# A nanobody against a DUF4314 protein, step by step

The surface this nanobody covers combines strands bearing acidic and basic side chains, a helical stretch with an exposed tryptophan, and nearby loops. It belongs to a DUF4314 domain-containing protein from Streptomycetaceae. All structures and effects described here come from computer prediction, not measurement, and real binding may differ.

Target sequence: MLLARVVQTCSGHPSQWDAWTADGQYLYLRYRHGEGCVERHPGPYTDTQETWDDGLSALVVEWDDGTERGVISLEDFLTASGRPALAPGASVSVGTGLGGR

Starting nanobody: QVQLVESGGGLVQAGGSLRLSCAASGRTFGLRSMGWFRQAPGKEREFVAAIRLSTGRTYYADSVKGRFTISRDNAKNTVYLQMNSLKPEDTAVYYCAASNHPYDPDEEEDYNYWGQGTQVTVSS

This is the structural model for those sequences.
């Protein structure tokens, strides 16, 4: 599972990203209270609240590192997750209107 | 759709113990957390305890810390609430709930699925 595009949507508490594979699979990335998760949501564009409400998200991986941290770099996040990984030449950027829960 | 079935409620003397169980069935693959809320007559429903199904991390309301323990089975479809040192103020209908999202699991508006409730009555 290789990410072609990653956009940071929250920089801490949680650390949060929107991510897409080359074929448009959306992944939600979150880290808070030492808990990290990667979720797959249907469609090339998604509203995560709607997919959670409808029960359409699927957990890819989740871990608890035993800390209360809510800030992690993307590199350390992806290393800890074990999957997904960045594709060669992936686009990585910071989104507008940062915020998360 | 997820269905939640509680069991284990009843009448117990103050200082006693009960164990509640909640089994989830249906489309459970998206569930992130399961937990317990309770509602006493005339009061708002309040958070009791929750567990992250994938990691086993637990969360408790201050009023039950040290007395109640939430746990899960190996299949992660059933959660248990062991309630020790029960007090008359623990008397309530206890609701099992389950959530699909990764948020902190202590807010009732973030839970997608709810059981029908089981009565716990603690006599003095």

Numbering is sequential along each chain and follows no antibody scheme. Every mutation is in the binder, and each step is compared with the working design, the best so far.

## Step 1

What happens with aspartate in place of Tyr59, glutamine in place of Tyr103 and phenylalanine in place of Asp104? Tyr59 (CDR2) hydrogen-bonds to target Glu35. In CDR3, Tyr103 rests on target Trp52 and Arg101, and Asp104 hydrogen-bonds to target His33.

Result: Predicted binding is far weaker, and no reliable pose emerges. Aspartate may repel target Glu35, while glutamine offers no ring for packing.

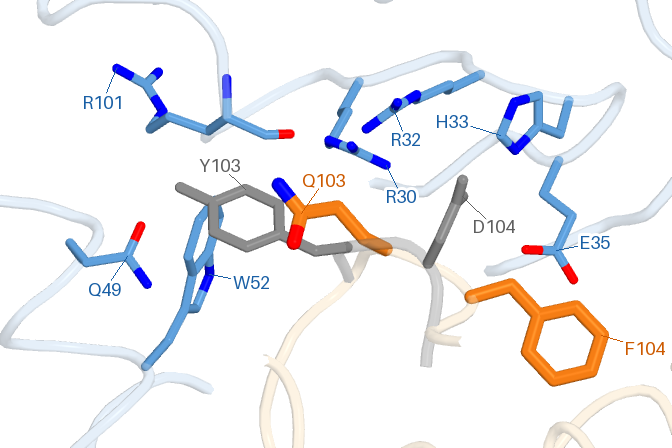
Glutamine in place of Tyr103 and phenylalanine in place of Asp104 near target His33, Trp52 and Arg101, with old side chains gray, new ones orange and target residues blue. Only one of the repeated predictions is pictured each time, with dashes for its possible hydrogen bonds; the text follows the consensus of the predictions, so the two can differ.

## Step 2

How does the binder fare with leucine in place of Gly30 and arginine in place of Pro102? Gly30 (CDR1) grazes target Ser57, and Pro102 (CDR3) nestles against target Tyr28, Arg30, Cys37 and Trp52.

Result: The calculation strongly disfavors the pair and cannot place the binder confidently. A long, positive side chain may fit poorly beside target Arg30.

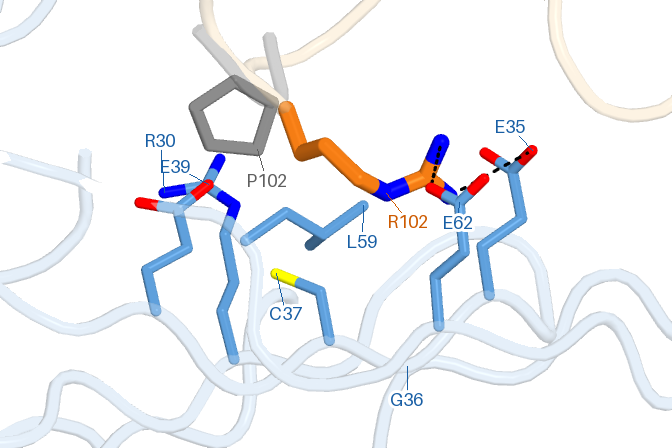
Arginine in place of Pro102, near target Arg30, Cys37 and Glu39.

## Step 3

What follows from leucine in place of Phe29 and tyrosine in place of Arg52? Phe29 (CDR1) brushes target Gly55, Ser57 and Ala58. Arg52 (CDR2) forms salt bridges with target Glu35 and Glu62.

Result: Predicted affinity decreases sharply, and the pose becomes uncertain. A plausible cause is that neutral tyrosine cannot balance those glutamates.

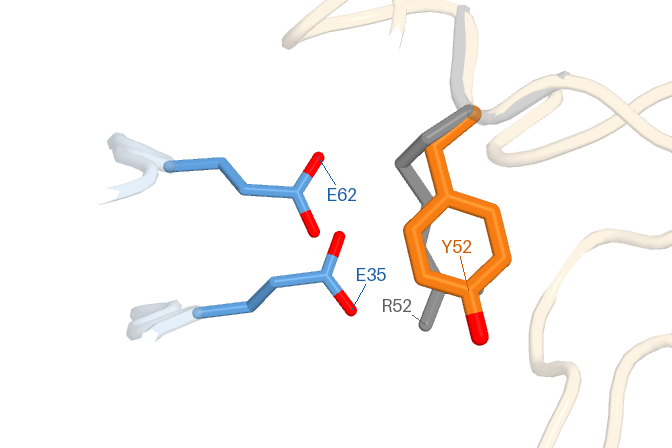
Tyrosine in place of Arg52, laid onto the earlier pose beside target Glu35 and Glu62.

## Step 4

What is the effect in CDR3 of leucine in place of Pro102, phenylalanine in place of Tyr103 and glycine in place of Tyr113? Pro102 and Tyr103 both lean on target Trp52, while Tyr113 skims target Gly55.

Result: This variant is much less likely to bind, by the model, and has no dependable pose. Losing proline and adding glycine could loosen the loop.

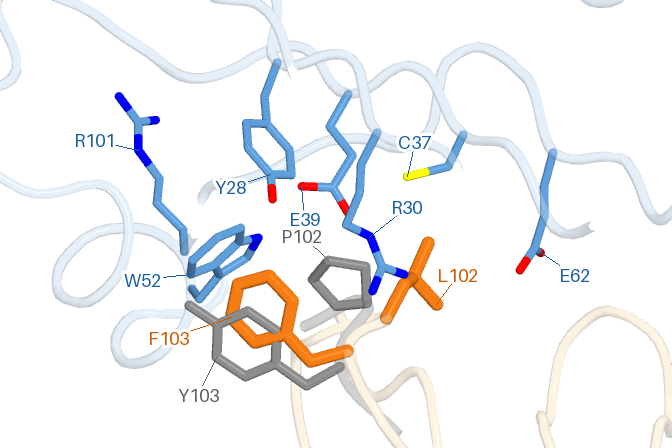
Leucine in place of Pro102 and phenylalanine in place of Tyr103, near target Tyr28, Arg30 and Trp52.

## Step 5

What comes of aspartate in place of Gly30 and glutamate in place of Asp110? Gly30 sits at the edge of target Ser57, and Asp110 (CDR3) pairs with target Arg101.

Result: Predicted binding is much weaker. Glu110 keeps the salt bridge and Asp30 lightly meets target Gly55 and Ser57, but binder Asp104 loses its bond to target His33. These modest shifts do not readily explain so large a drop.

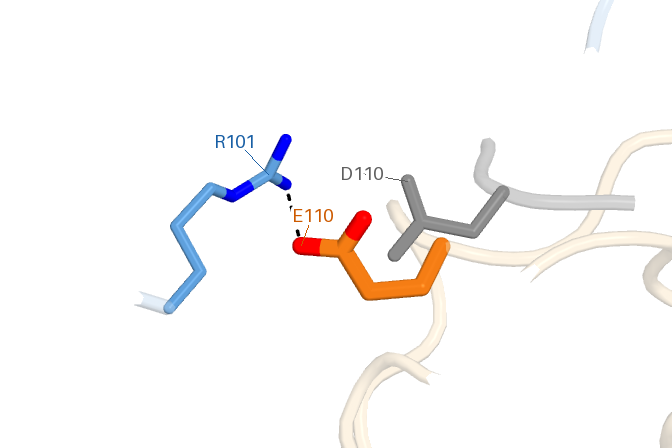
Glutamate in place of Asp110, beside target Arg101.

## Step 6

What happens with valine in place of Ser54 and phenylalanine in place of Tyr103? Ser54 (CDR2) hydrogen-bonds to target Glu62, and Tyr103 lies against target Trp52 and Arg101.

Result: Predicted affinity increases, and this becomes the working design. Val54 gives up the hydrogen bond but packs against target Leu59 as well as Glu62, while Phe103 keeps the ring's contacts. Binder His101 and Asn112 gain hydrogen bonds to target Asp53. Extra nonpolar contact may help, though neither mutation is tested alone. Phe103 also appears in step 4, so its companions there are the likelier cause of that loss.

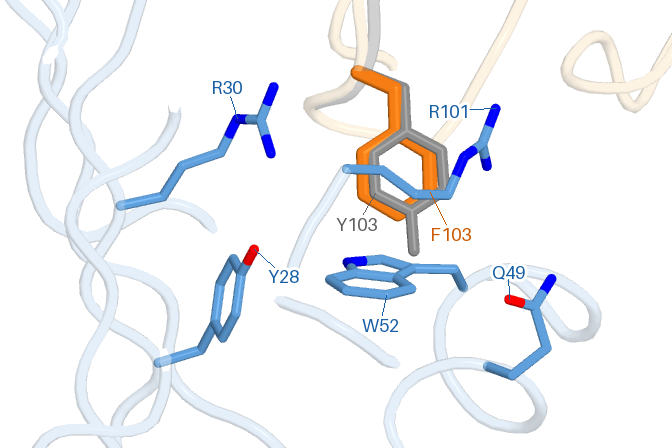
Phenylalanine in place of Tyr103, near target Trp52 and Arg101.

## Step 7

How do arginine in place of Asp106 and alanine in place of Glu107 affect the design? Neither original CDR3 residue touches the target consistently.

Result: Predicted binding is essentially unchanged, and the working design stays. The new side chains also make no lasting contact, which may explain the tolerance, although hydrogen bonds to target His33, Trp52 and Asp53 disappear elsewhere.

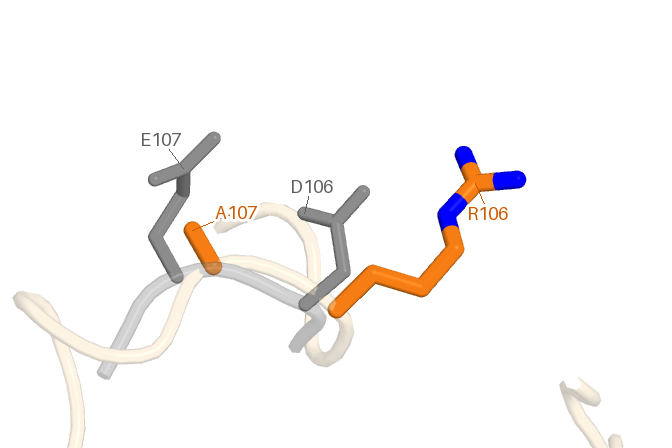
Arginine in place of Asp106 and alanine in place of Glu107, with no target residue close enough to draw.

## Step 8

What follows from leucine in place of Phe29, glycine in place of Arg32 and lysine in place of Phe103? Phe29 grazes target Gly55 and Ser57. Binder Arg32 (CDR1) bridges to target Glu39 and Glu62 and touches Cys37 and Leu59. Phe103 covers target Trp52 and Arg101.

Result: The set is heavily disfavored by the calculation. Leu29 makes no steady contact, and Gly32 scarcely reaches target Glu62. Lys103 keeps target Trp52 and hydrogen-bonds to Gln49, but this probably cannot repay the lost salt bridges.

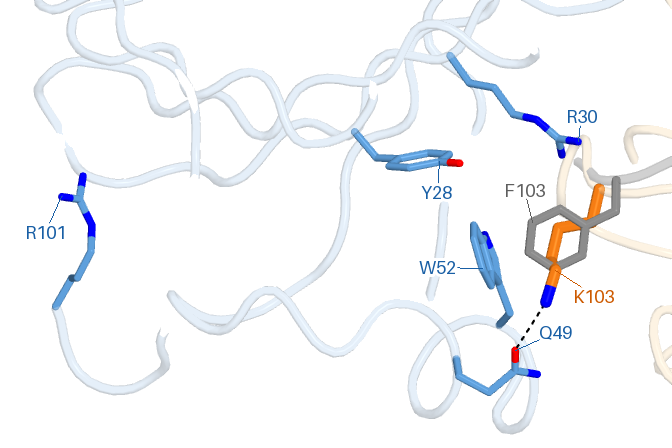
Lysine in place of Phe103, near target Gln49, Trp52 and Arg101.

## Step 9

What is the effect of tyrosine in place of Pro102 and glutamate in place of Asp104? Pro102 fits against target Tyr28, Arg30 and Trp52, and Asp104 bonds to target His33.

Result: Predicted affinity decreases greatly. Tyr102 leaves target Tyr28 and Trp52 for Cys37 and Glu62, and Glu104 gains salt bridges with target Arg30 and Arg32. Binder Arg32, however, loses target Cys37, Leu59 and Glu62, suggesting that the bulky ring displaces it.

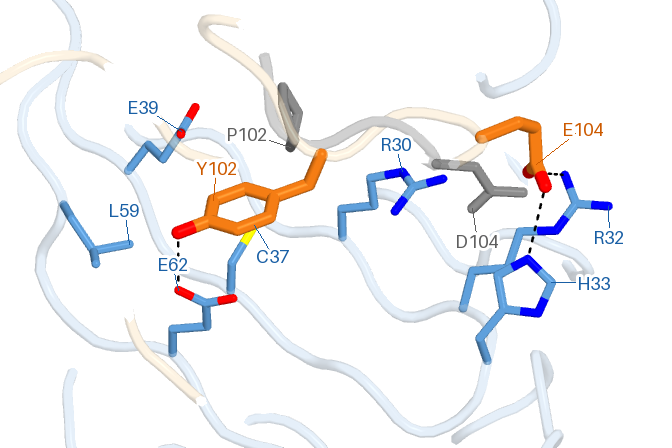
Tyrosine in place of Pro102 and glutamate in place of Asp104, near target Arg30, Arg32 and Glu62.

## Step 10

What comes of lysine in place of both Pro102 and Asn112? Pro102 contacts target Tyr28, Arg30 and Trp52, while Asn112 (CDR3) hydrogen-bonds to the backbone of target Trp52 and Asp53.

Result: By the model, the variant is far less likely to bind. The pose shifts, and Lys102 only brushes target Arg30. Lys112 pairs with target Asp53, apparently too little to offset the lost proline packing.

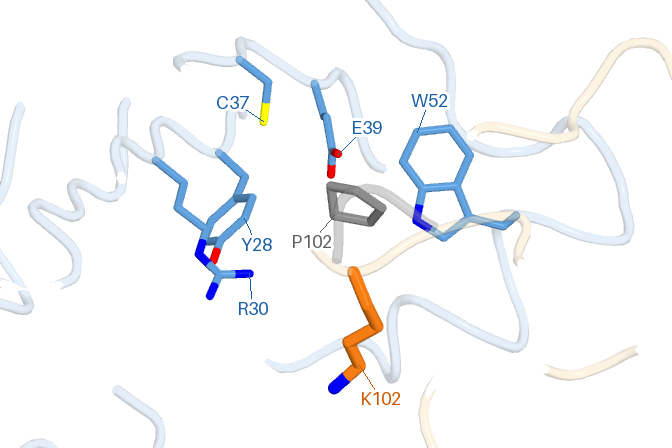
Lysine in place of Pro102, near target Tyr28, Arg30 and Trp52.

## Step 11

How does the binder fare with serine in place of Phe29, alanine in place of Ser33 and aspartate in place of Phe103? In CDR1, Phe29 skims target Gly55 and Ser57, and Ser33 has no steady partner. Phe103 rests on target Trp52 and Arg101.

Result: Predicted binding is far weaker. Ser29 and Ala33 make no stable contact. Asp103 trades the ring's packing for a salt bridge with target Arg30, probably a poor exchange beside a tryptophan.

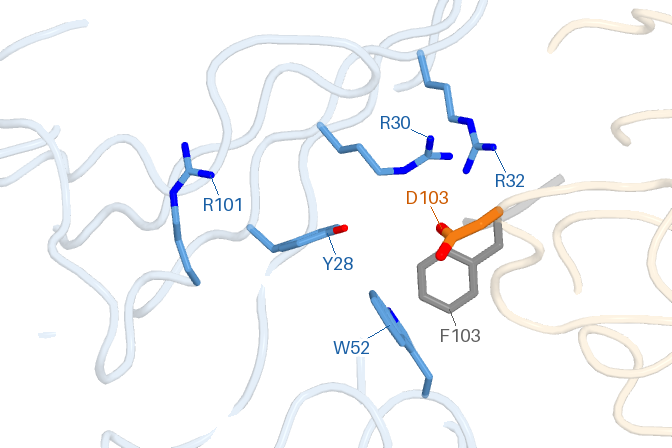
Aspartate in place of Phe103, near target Arg30, Trp52 and Arg101.

## Step 12

What happens with arginine in place of both Thr55 and His101, and proline in place of Phe103? Thr55 (CDR2) lies along target Glu62, Trp63 and Asp64. His101 (CDR3) touches target Trp52 and bonds to Asp53, and Phe103 meets target Trp52 and Arg101.

Result: The calculation strongly disfavors this combination and finds no trustworthy pose. The arginines may be too bulky despite nearby acids, and proline removes the ring and constrains the backbone.

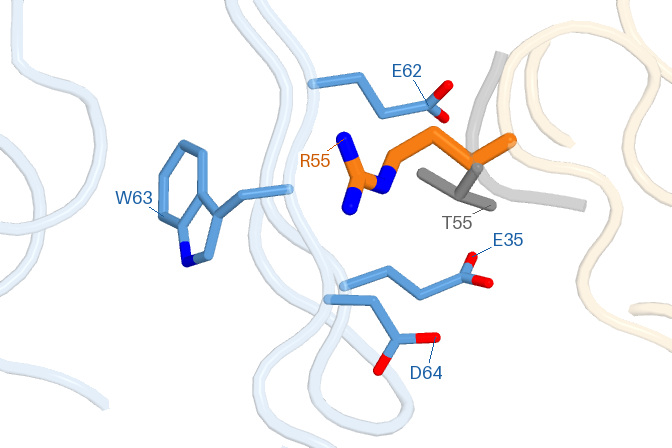
Arginine in place of Thr55, near target Glu62, Trp63 and Asp64.

## Step 13

What follows from tyrosine in place of Arg57 and proline in place of Asp104? Arg57 (CDR2) forms salt bridges with target Asp64 and Glu68 and touches Glu35. Both old residues hydrogen-bond to target His33.

Result: Predicted affinity decreases steeply. Tyr57 merely rests on target Asp64, and Pro104 on target Arg32. Losing the charge pairing and the bonds to target His33 probably accounts for this.

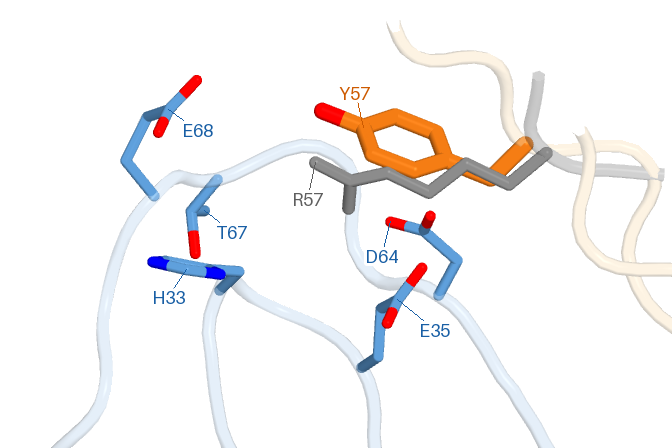
Tyrosine in place of Arg57, near target His33, Asp64 and Glu68.

## Step 14

What is the effect of tyrosine in place of Arg32 and valine in place of Asp104? Binder Arg32 pairs with target Glu39 and Glu62, and Asp104 bonds to target His33.

Result: Binding is much less likely, by the model, and the pose is unresolved. Both mutations remove a charge, probably leaving polar target groups without suitable partners.

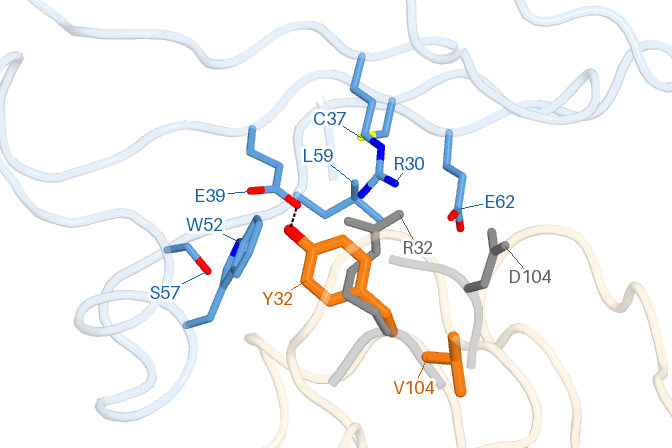
Tyrosine in place of Arg32 and valine in place of Asp104, near target Arg30, Glu39 and Glu62.

## Step 15

What comes of asparagine in place of Arg57, glycine in place of Pro102 and serine in place of Phe103? Arg57 reaches target Asp64 and Glu68, while Pro102 and Phe103 sit against target Trp52.

Result: Predicted binding is far weaker, with no convincing pose. The smaller residues probably sacrifice salt bridges and packing together.

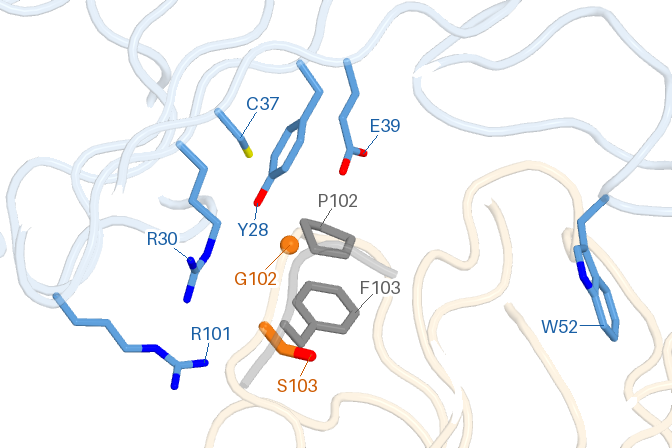
Glycine in place of Pro102 and serine in place of Phe103, near target Tyr28, Arg30 and Trp52.

## Step 16

How does the binder fare with alanine in place of Gly30, threonine in place of His101 and isoleucine in place of Asn112? Gly30 grazes target Ser57. His101 touches target Trp52 and bonds to Asp53, and Asn112 bonds to the backbone of both.

Result: The trio is favored by the calculation and becomes the working design. Ala30 packs against target Gly55, Thr101 against Trp52 and Ile112 against Asp53, while binder Glu109 gains a salt bridge with target Arg101. Closer packing may outweigh the lost hydrogen bonds, but no single mutation can be credited.

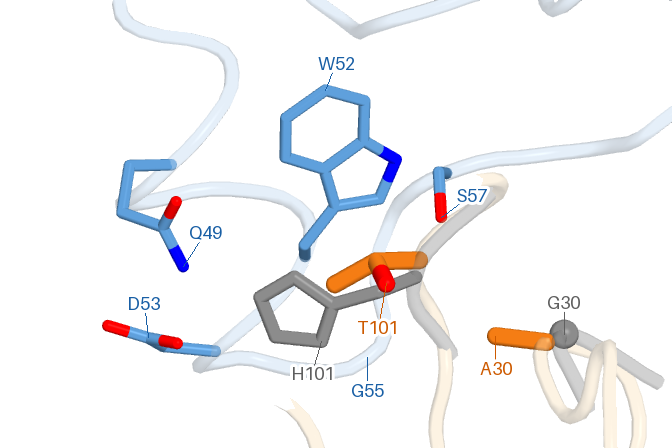
Threonine in place of His101 and alanine in place of Gly30, near target Trp52, Asp53 and Gly55.

## Step 17

What happens with lysine in place of Arg32, serine in place of Val54 and isoleucine in place of Phe103? Binder Arg32 pairs with target Glu39 and Glu62, Val54 contacts target Leu59 and Glu62, and Phe103 meets target Arg30, Trp52 and Arg101.

Result: Predicted affinity decreases sharply, and no reliable pose remains. Ser54 is compatible with the starting pose, so suspicion falls more on the others: lysine lacks arginine's broad bonding group, and isoleucine lacks a flat ring.

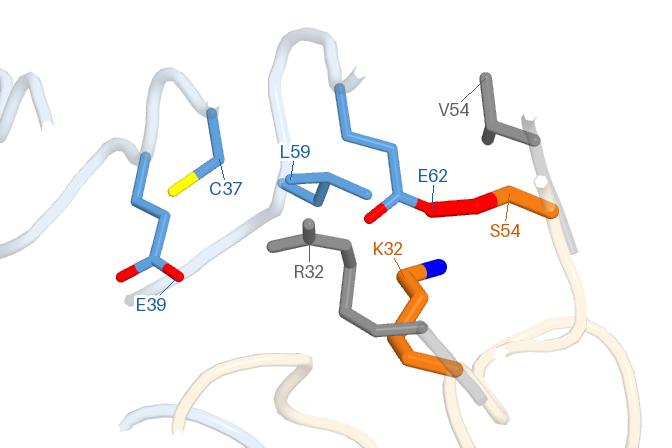
Lysine in place of Arg32 and serine in place of Val54, near target Glu39, Leu59 and Glu62.

## What the target favors

The best design comes from step 16 and carries Ala30, Val54, Thr101, Phe103 and Ile112. Its predicted binding is far stronger than the starting nanobody's, and its interface is modelled with confidence.

Final nanobody: QVQLVESGGGLVQAGGSLRLSCAASGRTFALRSMGWFRQAPGKEREFVAAIRLVTGRTYYADSVKGRFTISRDNAKNTVYLQMNSLKPEDTAVYYCAASNTPFDPDEEEDYIYWGQGTQVTVSS

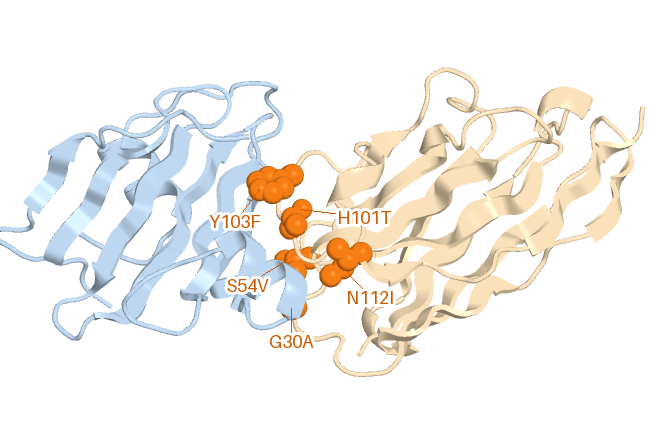
The final complex, with the target pale blue, the binder pale orange and side chains that differ from the start as orange spheres.

The predictions favor binder arginines at 32, 52 and 57, facing the target's acidic Glu35, Glu39, Glu62, Asp64 and Glu68. Around target Trp52 and Arg30, they favor compact proline at binder position 102 and an aromatic ring at 103. Binder Asp104 meets target Arg32 and His33, while binder Glu109 and Asp110 balance target Arg101. Small or branched, uncharged side chains appear to suit binder positions 30, 54, 101 and 112, and positions 106 and 107 tolerate change.

The calculations argue against removing those arginines, replacing Pro102 or putting a nonaromatic residue at 103, even when a new salt bridge forms. Because every step combines mutations, these preferences remain inferences.